Antibody Fv variants against Cysteine-rich KTR

The surface this Fv covers on Cysteine-rich KTR runs from a helix, through a short loop, across several strand residues and out to further loops, including the N-terminal one. It mixes exposed aromatic and aliphatic side chains with charged groups and backbone atoms available for hydrogen bonding.

Target: MDIIPFENTWPYDKIGEDIYINECPYCGTRNILTAMKVKDLEWAKEEIKTYINMPCCHKRMHIVFADEDYLWTTEPLRRRERKA

Starting Fv: VH: EVQLVQSGAEVKKPGASVKVSCKASGYTFTDYALHWVRQAPGQGLEWIGYIYPDSGYITYARKFQGRVTMTADTSTSTVYMELSSLRSEDTAVYYCARLVDPGDTTDDYWGQGTLVTVSS VL: DVQVTQSPSSLSASVGDRVTITCRSSQSLRNPNGDNLLSWYLHKPGKAPQLLIYEASNRASGVPDRFSGSGSGTDFTLTISSLQPEDFATYYCQQSVRDEDTFGQGTKVEIK

Co-folded model of the target and the binder:
Amino acid sequence: MDIIPFENTWPYDKIGEDIYINECPYCGTRNILTAMKVKDLEWAKEEIKTYINMPCCHKRMHIVFADEDYLWTTEPLRRRERKA
Amino acid sequence: EVQLVQSGAEVKKPGASVKVSCKASGYTFTDYALHWVRQAPGQGLEWIGYIYPDSGYITYARKFQGRVTMTADTSTSTVYMELSSLRSEDTAVYYCARLVDPGDTTDDYWGQGTLVTVSS
Amino acid sequence: DVQVTQSPSSLSASVGDRVTITCRSSQSLRNPNGDNLLSWYLHKPGKAPQLLIYEASNRASGVPDRFSGSGSGTDFTLTISSLQPEDFATYYCQQSVRDEDTFGQGTKVEIK
Repeated sequence: MDIIPFENTWPYDKIGEDIYINECPYCGTRNILTAMKVKDLEWAKEEIKTYINMPCCHKRMHIVFADEDYLWTTEPLRRRERKA
Repeated sequence: EVQLVQSGAEVKKPGASVKVSCKASGYTFTDYALHWVRQAPGQGLEWIGYIYPDSGYITYARKFQGRVTMTADTSTSTVYMELSSLRSEDTAVYYCARLVDPGDTTDDYWGQGTLVTVSS
Repeated sequence: DVQVTQSPSSLSASVGDRVTITCRSSQSLRNPNGDNLLSWYLHKPGKAPQLLIYEASNRASGVPDRFSGSGSGTDFTLTISSLQPEDFATYYCQQSVRDEDTFGQGTKVEIK
């Protein structure tokens, strides 16, 4: 497993069988219920590539791994130069 | 139209390094990974790794870990693959490619290939 | 690690024949979205590889409909329904279910 930049991570919450994102990294909409289930998250924890279609803005978050706190993505979701 | 144009053929001695370039055009360079794949004479296709130009996220095939370095220059829309400690079995045609991304893209695009010959 | 193995390694066939090539994976190639992350490529000497099939069964743009892909999980098949002279080539399956991609060893198709 390669080291991933913190900018390529995003926090998630597990509530029951559902995976929530508190704030969409693309459009800022809060309290997003994703289509991902806890079972699907376990595949990501096993390094199976997947993606989440964000229901708020239709952006696709590509996921290469997940840990207990973060989704790991291929793109920088926390840009230092947000408006550049 | 999407194009991937690679640098020219190289002849190297064992122990040297080679750096192959791949210039992309016709699409938003930072939106897609670029992969490197090679084929040695009489052999099958061999995946080397990929780079996402925007983040610099990289994965190398384990066989090449420690000998390969991929970089991207977004100002010129160019990716580079450098292979060090060359051996004769590294003689191959090296391709850059934008491969299908699951659920996102449905077509691939390949560079013309770059022959690297390693001989003493 | 995910291994993909093709069968046969080579074959000879006549124009008009139905040709079947298999690809077997050491692990399931399904992802959580239900995709089977297996592609088929055609490669001719002196040319770049060409995508034929993506996600197990979808033909890439411009690929003739005599090419079809099927299978799921660990067992996949490329079928050429009526072999043409231009189909002489080596065919590769490729998995991308994990972050490290792998190609099968190839199947060389020779026209009698």

All structures and changes in binding here come from computation, not from measurement. Binder residues carry H: for the heavy chain or L: for the light chain, and target residues have no prefix. Numbering is sequential along each chain and follows no antibody scheme. Each variant is built on and compared with the baseline, meaning the best design so far.

1. L:V97Y against this target: predicted to be strongly unfavorable. In the baseline, this CDR-L3 valine rests against I48 while its backbone hydrogen-bonds to the backbone of K49. With tyrosine, the Fv cannot be placed reliably, so there are no new contacts to read. A plausible inference is that the ring is too bulky for a spot where the two backbones come so close. Valine stays.

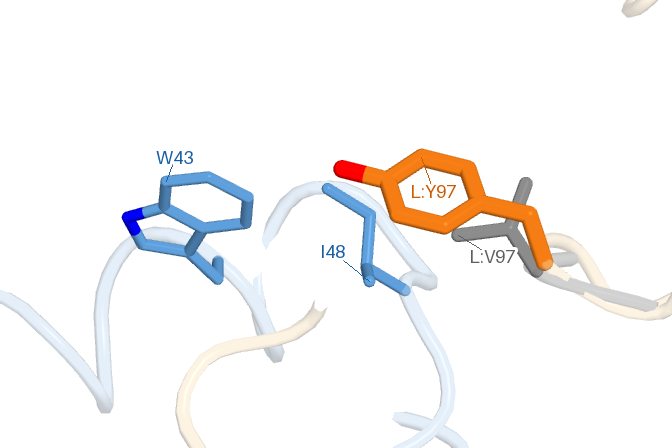
L:V97Y beside W43 and I48, with the old side chain in gray, the new one in orange and target residues in blue. The close-ups each come from a single predicted structure, whose polar contacts are dashed; some don't hold up in repeat predictions, and the text doesn't count them.

2. The binder is next modified through L:R98E, and its predicted affinity falls sharply. The arginine hydrogen-bonds to the backbone of E46 and lies against I48, whereas the glutamate variant has no dependable binding geometry. Glutamate cannot donate a hydrogen bond to a carbonyl, and its charge probably sits poorly near E46 and E47. The replacement is dropped.

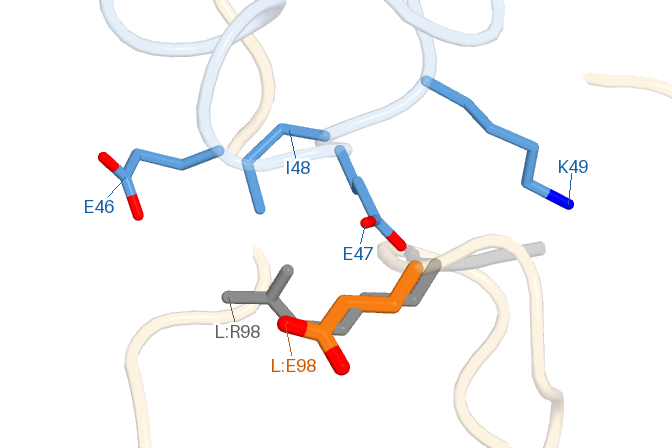
L:R98E with target residues E46, E47, I48 and K49.

3. So here's the deal with the L:D99N variant: it is predicted to bind about the same. Aspartate and asparagine both merely graze E47, K49 and V64. Nearby, K49 gains a hydrogen bond from the L:R98 backbone and a salt bridge with L:D101, but these bring no clear benefit, and the baseline is unchanged.

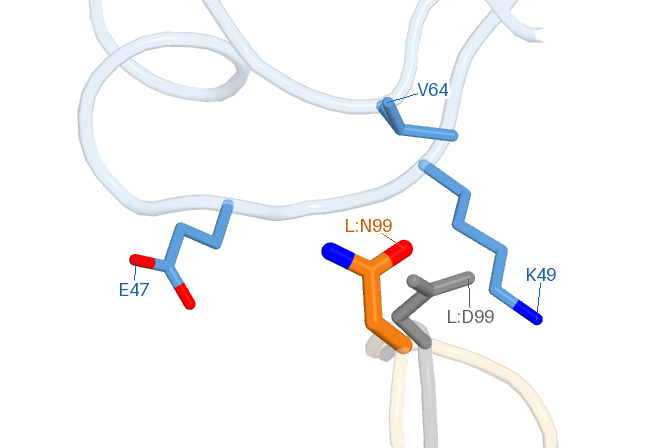
L:D99N near E47, K49 and V64.

4. Following H:T59K, the complex shows essentially unchanged predicted binding. This CDR-H2 threonine hardly reaches D2, while the longer lysine forms a salt bridge with it. Ion pairs on a terminal loop often repay little more than the cost of shedding water and fixing flexible side chains, which may apply here. Threonine is kept.

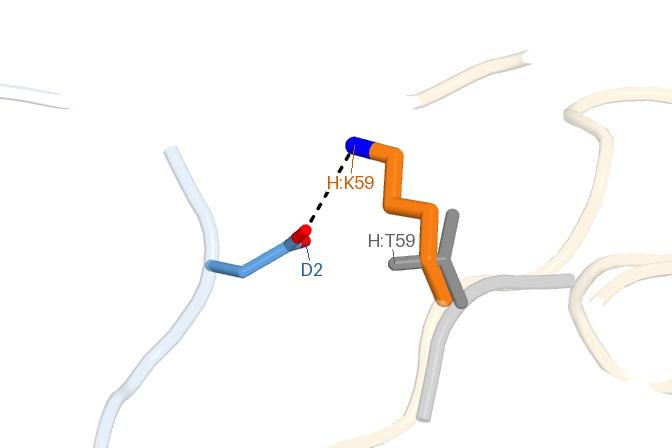
H:T59K and target residue D2.

5. H:D104S, L:N31Q, L:P32N and L:S96Y together: unfavorable in the prediction. Beforehand, H:D104 leans on H62, L:N31 sits loosely beside W43 and I48 through T50, L:P32 nestles against D40, W43 and T50, and the L:S96 backbone hydrogen-bonds to K49. The variant's placement is too uncertain to say which contacts survive, and no single replacement can take the blame. None is carried forward.

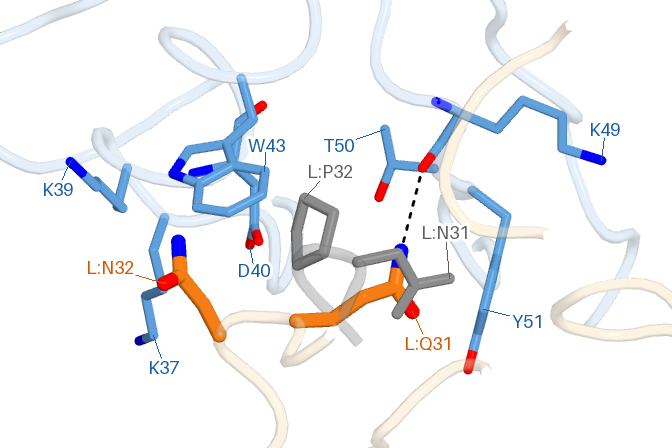
L:P32N and L:N31Q with nearby target residues, including D40, W43, K49 and T50.

6. With H:P102L as the modification, computed affinity for the target rises. The CDR-H3 proline only skims Y51, R60 and H62. Leucine settles against K49, T50 and Y51, and its backbone hydrogen-bonds to H62. Replacing proline frees the backbone as well as extending the nonpolar side chain, and both may help. Elsewhere, H:D104 gains a salt bridge with R60, and L:N31 a hydrogen bond to the K49 backbone. This variant becomes the baseline.

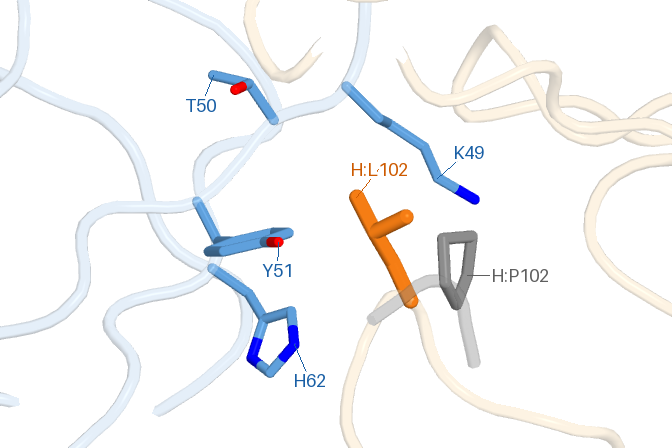
H:P102L among K49, T50, Y51 and H62.

7. Here's the deal with H:D104N: the model has it binding about as well as the baseline. Aspartate makes a salt bridge with R60 and both touches and hydrogen-bonds to H62, while asparagine keeps only a faint contact with H62. The contacts do not explain why that loss costs so little. Aspartate remains.

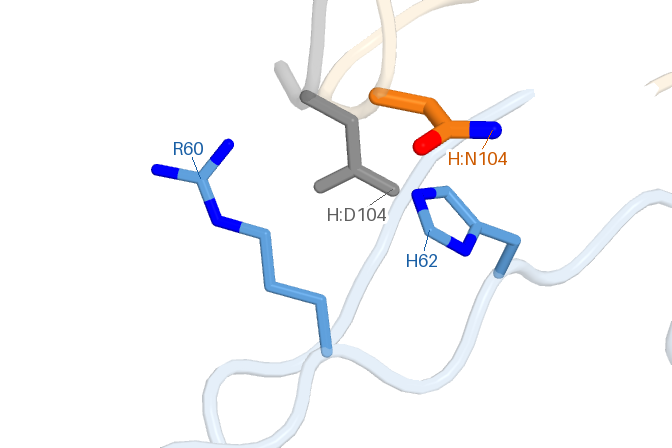
H:D104N next to R60 and H62.

8. Following L:D35E and L:R98H, the complex shows impaired predicted binding. In CDR-L1, the longer glutamate reaches Y51 for packing and a hydrogen bond, where aspartate scarcely meets it. Histidine gives up the arginine's contacts with E46 and I48, instead touching E47 and bonding to its backbone. Given variant 2, losing arginine is the likelier cause, though the pair is not separated. Both are dropped.

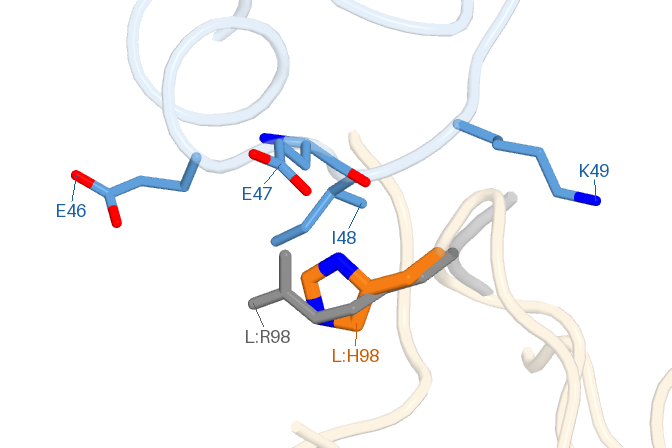
L:R98H alongside the target stretch from E46 to K49.

9. L:D35L plus L:D99N against the target: predicted to be favorable. Leucine, like the aspartate before it, only brushes Y51. At L:99, packing against V64 gives way to a hydrogen bond with the V64 backbone, and L:D101 picks up a salt bridge with K49. Removing negative charges at the rim may make the surface easier to bury. L:D99N alone is neutral in variant 3, but on a different baseline, so the credit stays with the pair. Both enter the baseline.

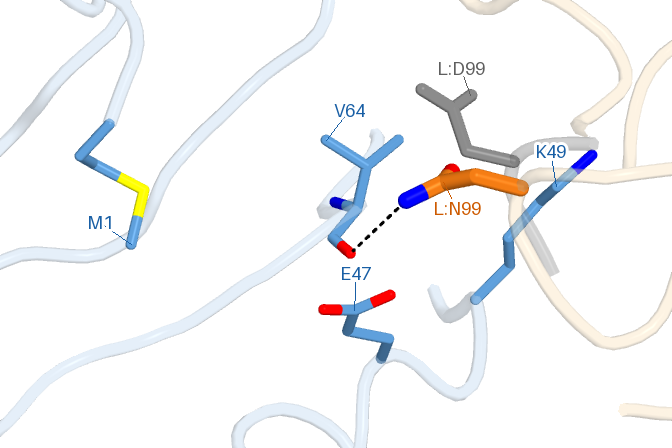
L:D99N with M1, E47, K49 and V64.

10. The change here is L:V97G, and modelled affinity falls. The backbone hydrogen bond with K49 survives, but neighboring L:R98 loses its bond to the E46 backbone. Valine's branched side chain restricts the backbone, so glycine probably loosens the loop. Taken with the tyrosine result, this suggests a need for a compact side chain that holds the loop's shape. Valine is retained.

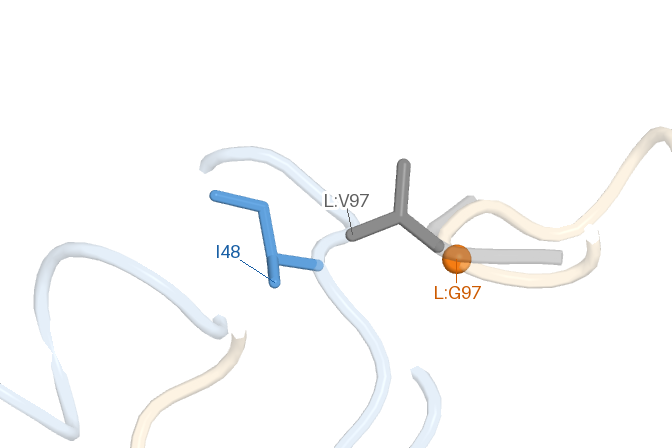
L:V97G beside I48.

11. As for the L:R98D variant, it is expected to bind the target worse. Its backbone still hydrogen-bonds to K49, but the side-chain bond to the E46 backbone is gone. Glutamate, histidine and aspartate all lack arginine's long reach with a positively charged donor, which could account for the pattern at this position. The baseline keeps arginine.

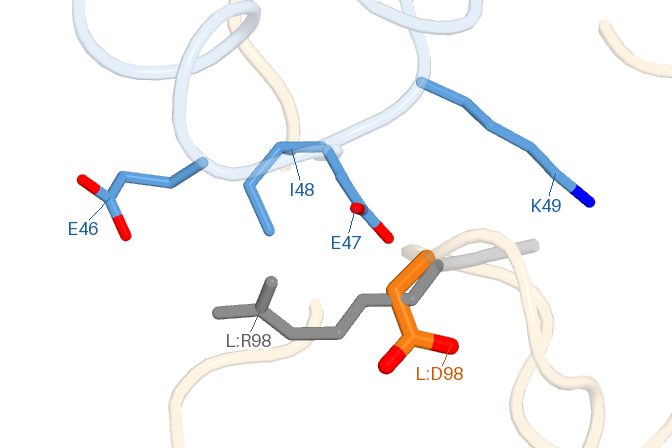
L:R98D near E46, E47, I48 and K49.

12. Following L:N33M, predicted binding is severely impaired. This CDR-L1 asparagine hydrogen-bonds to T50 and to the backbone of Y51, and also lies against Y51. Methionine preserves only the packing, and a new contact between H:S55 and P76 does not compensate. The amide's polar bonds to the strand appear to be what matters, so asparagine stays.

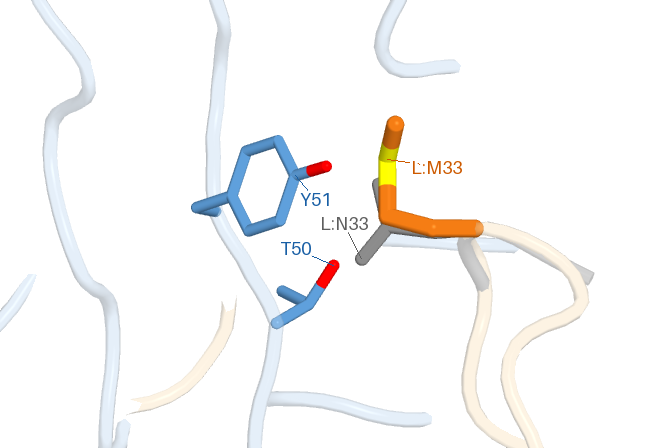
L:N33M against T50 and Y51.

13. H:Y52F, H:S55N, H:Y57L and L:R30Y as a set: favorable by prediction. H:F52 keeps the contact with T74 and adds E75. H:N55 loses the serine's hydrogen bonds to N8 and the T74 backbone. Where H:Y57 rests on V64, leucine fits among I4, V64 and T74 and forms a backbone-to-backbone hydrogen bond with T74. L:Y30 lies against W43, which arginine only grazes. The closer packing seems to outweigh the losses, which also include the H:D54 contact with P76 and the L:D101 salt bridge. All four join the baseline.

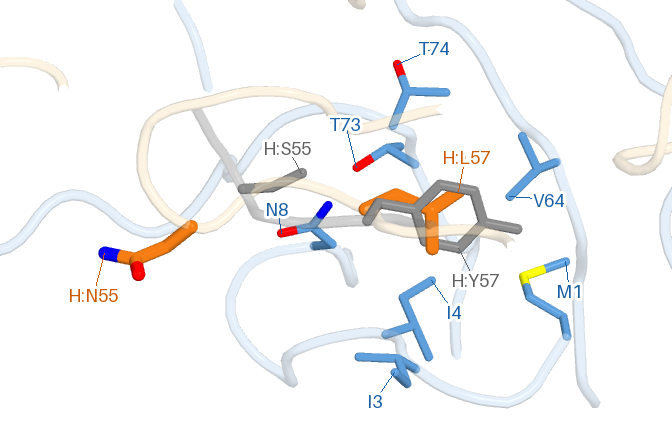
H:Y57L and H:S55N with surrounding target residues, including I4, N8, V64 and T74.

14. The binder is modified through the reversions H:F52Y and L:Y30R, and its predicted affinity holds steady. Tyrosine touches T74 but no longer E75, arginine still meets W43, and the H:D54 backbone gains a hydrogen bond to R79. By inference, the gain in variant 13 owes more to H:S55N and H:Y57L, with the contacts pointing toward the leucine. The baseline stands.

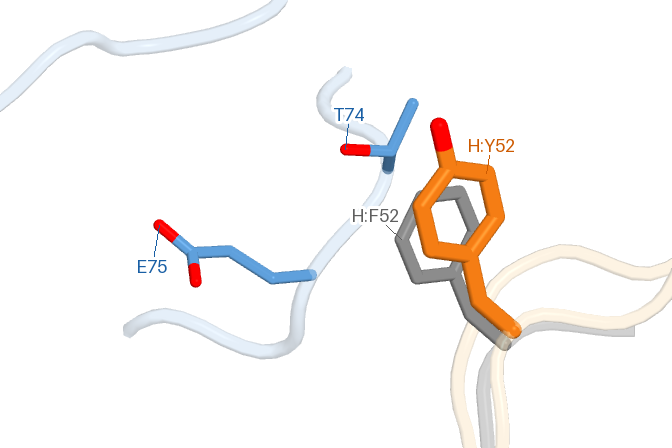
H:F52Y next to T74 and E75.

15. So here's the deal with L:Y30R alone: computed binding is about the same. Tyrosine's packing against W43 dwindles to a glancing approach to W43 and I48. Covering the tryptophan from this position therefore seems to add little. Tyrosine remains in the baseline.

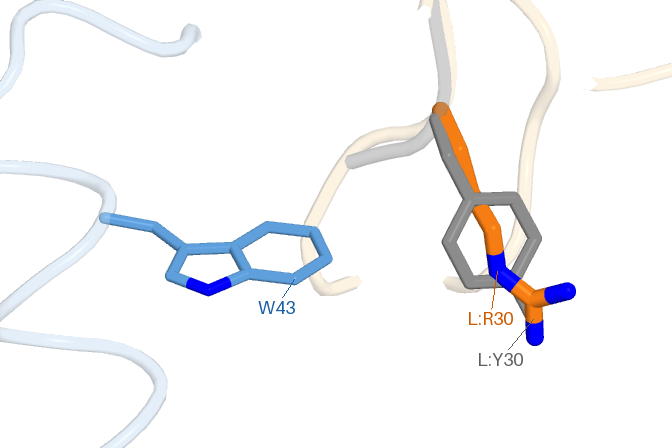
L:Y30R and target residue W43.

16. Following H:G103R and L:P32N, the complex shows much weaker predicted binding. Arginine contacts H62, but the glycine's backbone hydrogen bond to R60 disappears. Asparagine keeps the proline's contacts with D40 and W43 and bonds to the D40 backbone, yet loses T50. A regained salt bridge between L:D101 and K49 does not rescue the variant. A bulky cation near R60, a less rigid CDR-L1, or both could be responsible. Neither replacement is kept.

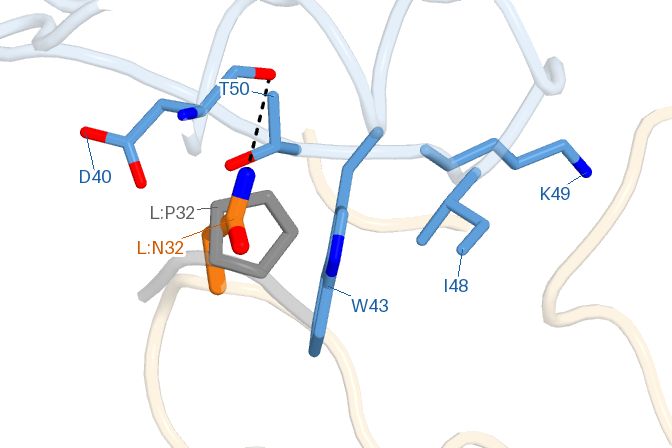
L:P32N among D40, W43, I48, K49 and T50.

17. H:L102H, L:N31Y, L:V97I and L:R98N combined: predicted to be highly unfavorable. In the baseline, H:L102 covers K49 through Y51, L:N31 and L:V97 bond to the K49 backbone, and L:R98 holds E46 and I48. No trustworthy arrangement emerges for the variant. Every replacement affects the same target segment, which may explain the size of the drop, but their separate effects are unknown. The set is discarded.

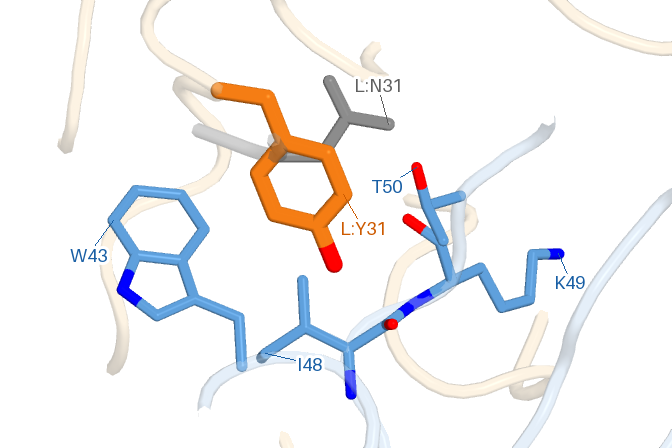
L:N31Y near W43, I48, K49 and T50, with the variant laid onto the baseline's pose.

18. With H:L102V and H:G103A as the modifications, predicted affinity falls. The shorter valine touches only Y51, giving up K49, T50 and the backbone hydrogen bond to H62. Alanine keeps the backbone bond to R60 and adds contact with Y51, while H:D104 comes to rest on H62. The contacts implicate the loss of leucine, although a cost from alanine cannot be excluded. The baseline is unchanged.

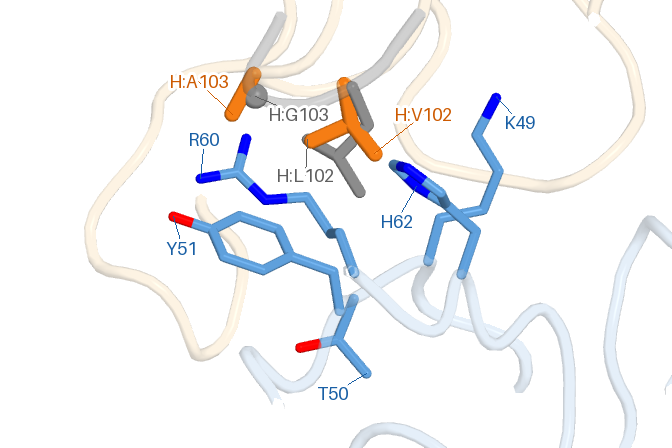
H:L102V and H:G103A with K49, T50, Y51, R60 and H62.

The best design overall is variant 13, which carries H:Y52F, H:S55N, H:Y57L, H:P102L, L:R30Y, L:D35L and L:D99N. It is predicted to bind far better than the starting Fv, with moderate confidence in the modelled interface.

Final Fv: VH: EVQLVQSGAEVKKPGASVKVSCKASGYTFTDYALHWVRQAPGQGLEWIGYIFPDNGLITYARKFQGRVTMTADTSTSTVYMELSSLRSEDTAVYYCARLVDLGDTTDDYWGQGTLVTVSS VL: DVQVTQSPSSLSASVGDRVTITCRSSQSLYNPNGLNLLSWYLHKPGKAPQLLIYEASNRASGVPDRFSGSGSGTDFTLTISSLQPEDFATYYCQQSVRNEDTFGQGTKVEIK

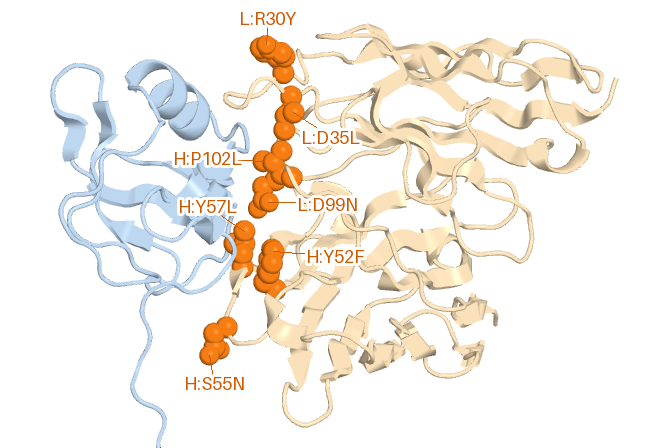
The whole final complex, with the target in pale blue, the binder in pale orange and side chains that differ from the start as orange spheres.

The predictions favor a binder that grips the target from E46 to Y51, largely through hydrogen bonds to its backbone. That means a long cationic donor, arginine, at L:98, a compact valine at L:97 and a small amide, asparagine, at L:33. Leucine at H:102 adds nonpolar cover over K49, T50 and Y51. L:N31, L:P32, L:S96 and H:G103 also look worth keeping, though they are changed only in combinations.

Around that core, the predictions favor leucine at H:57 against I4, V64 and T74, together with H:N55, and the uncharged pair L:L35 and L:N99. Both preferences rest on grouped replacements. H:52, H:59, H:104 and L:30 each tolerate an alternative, and making the salt bridge to D2 or breaking the one to R60 changes little. The things to avoid are an acid at L:98, a large ring or glycine at L:97, a nonpolar side chain at L:33 and, less certainly, a shorter residue at H:102 or a bulky one at H:103.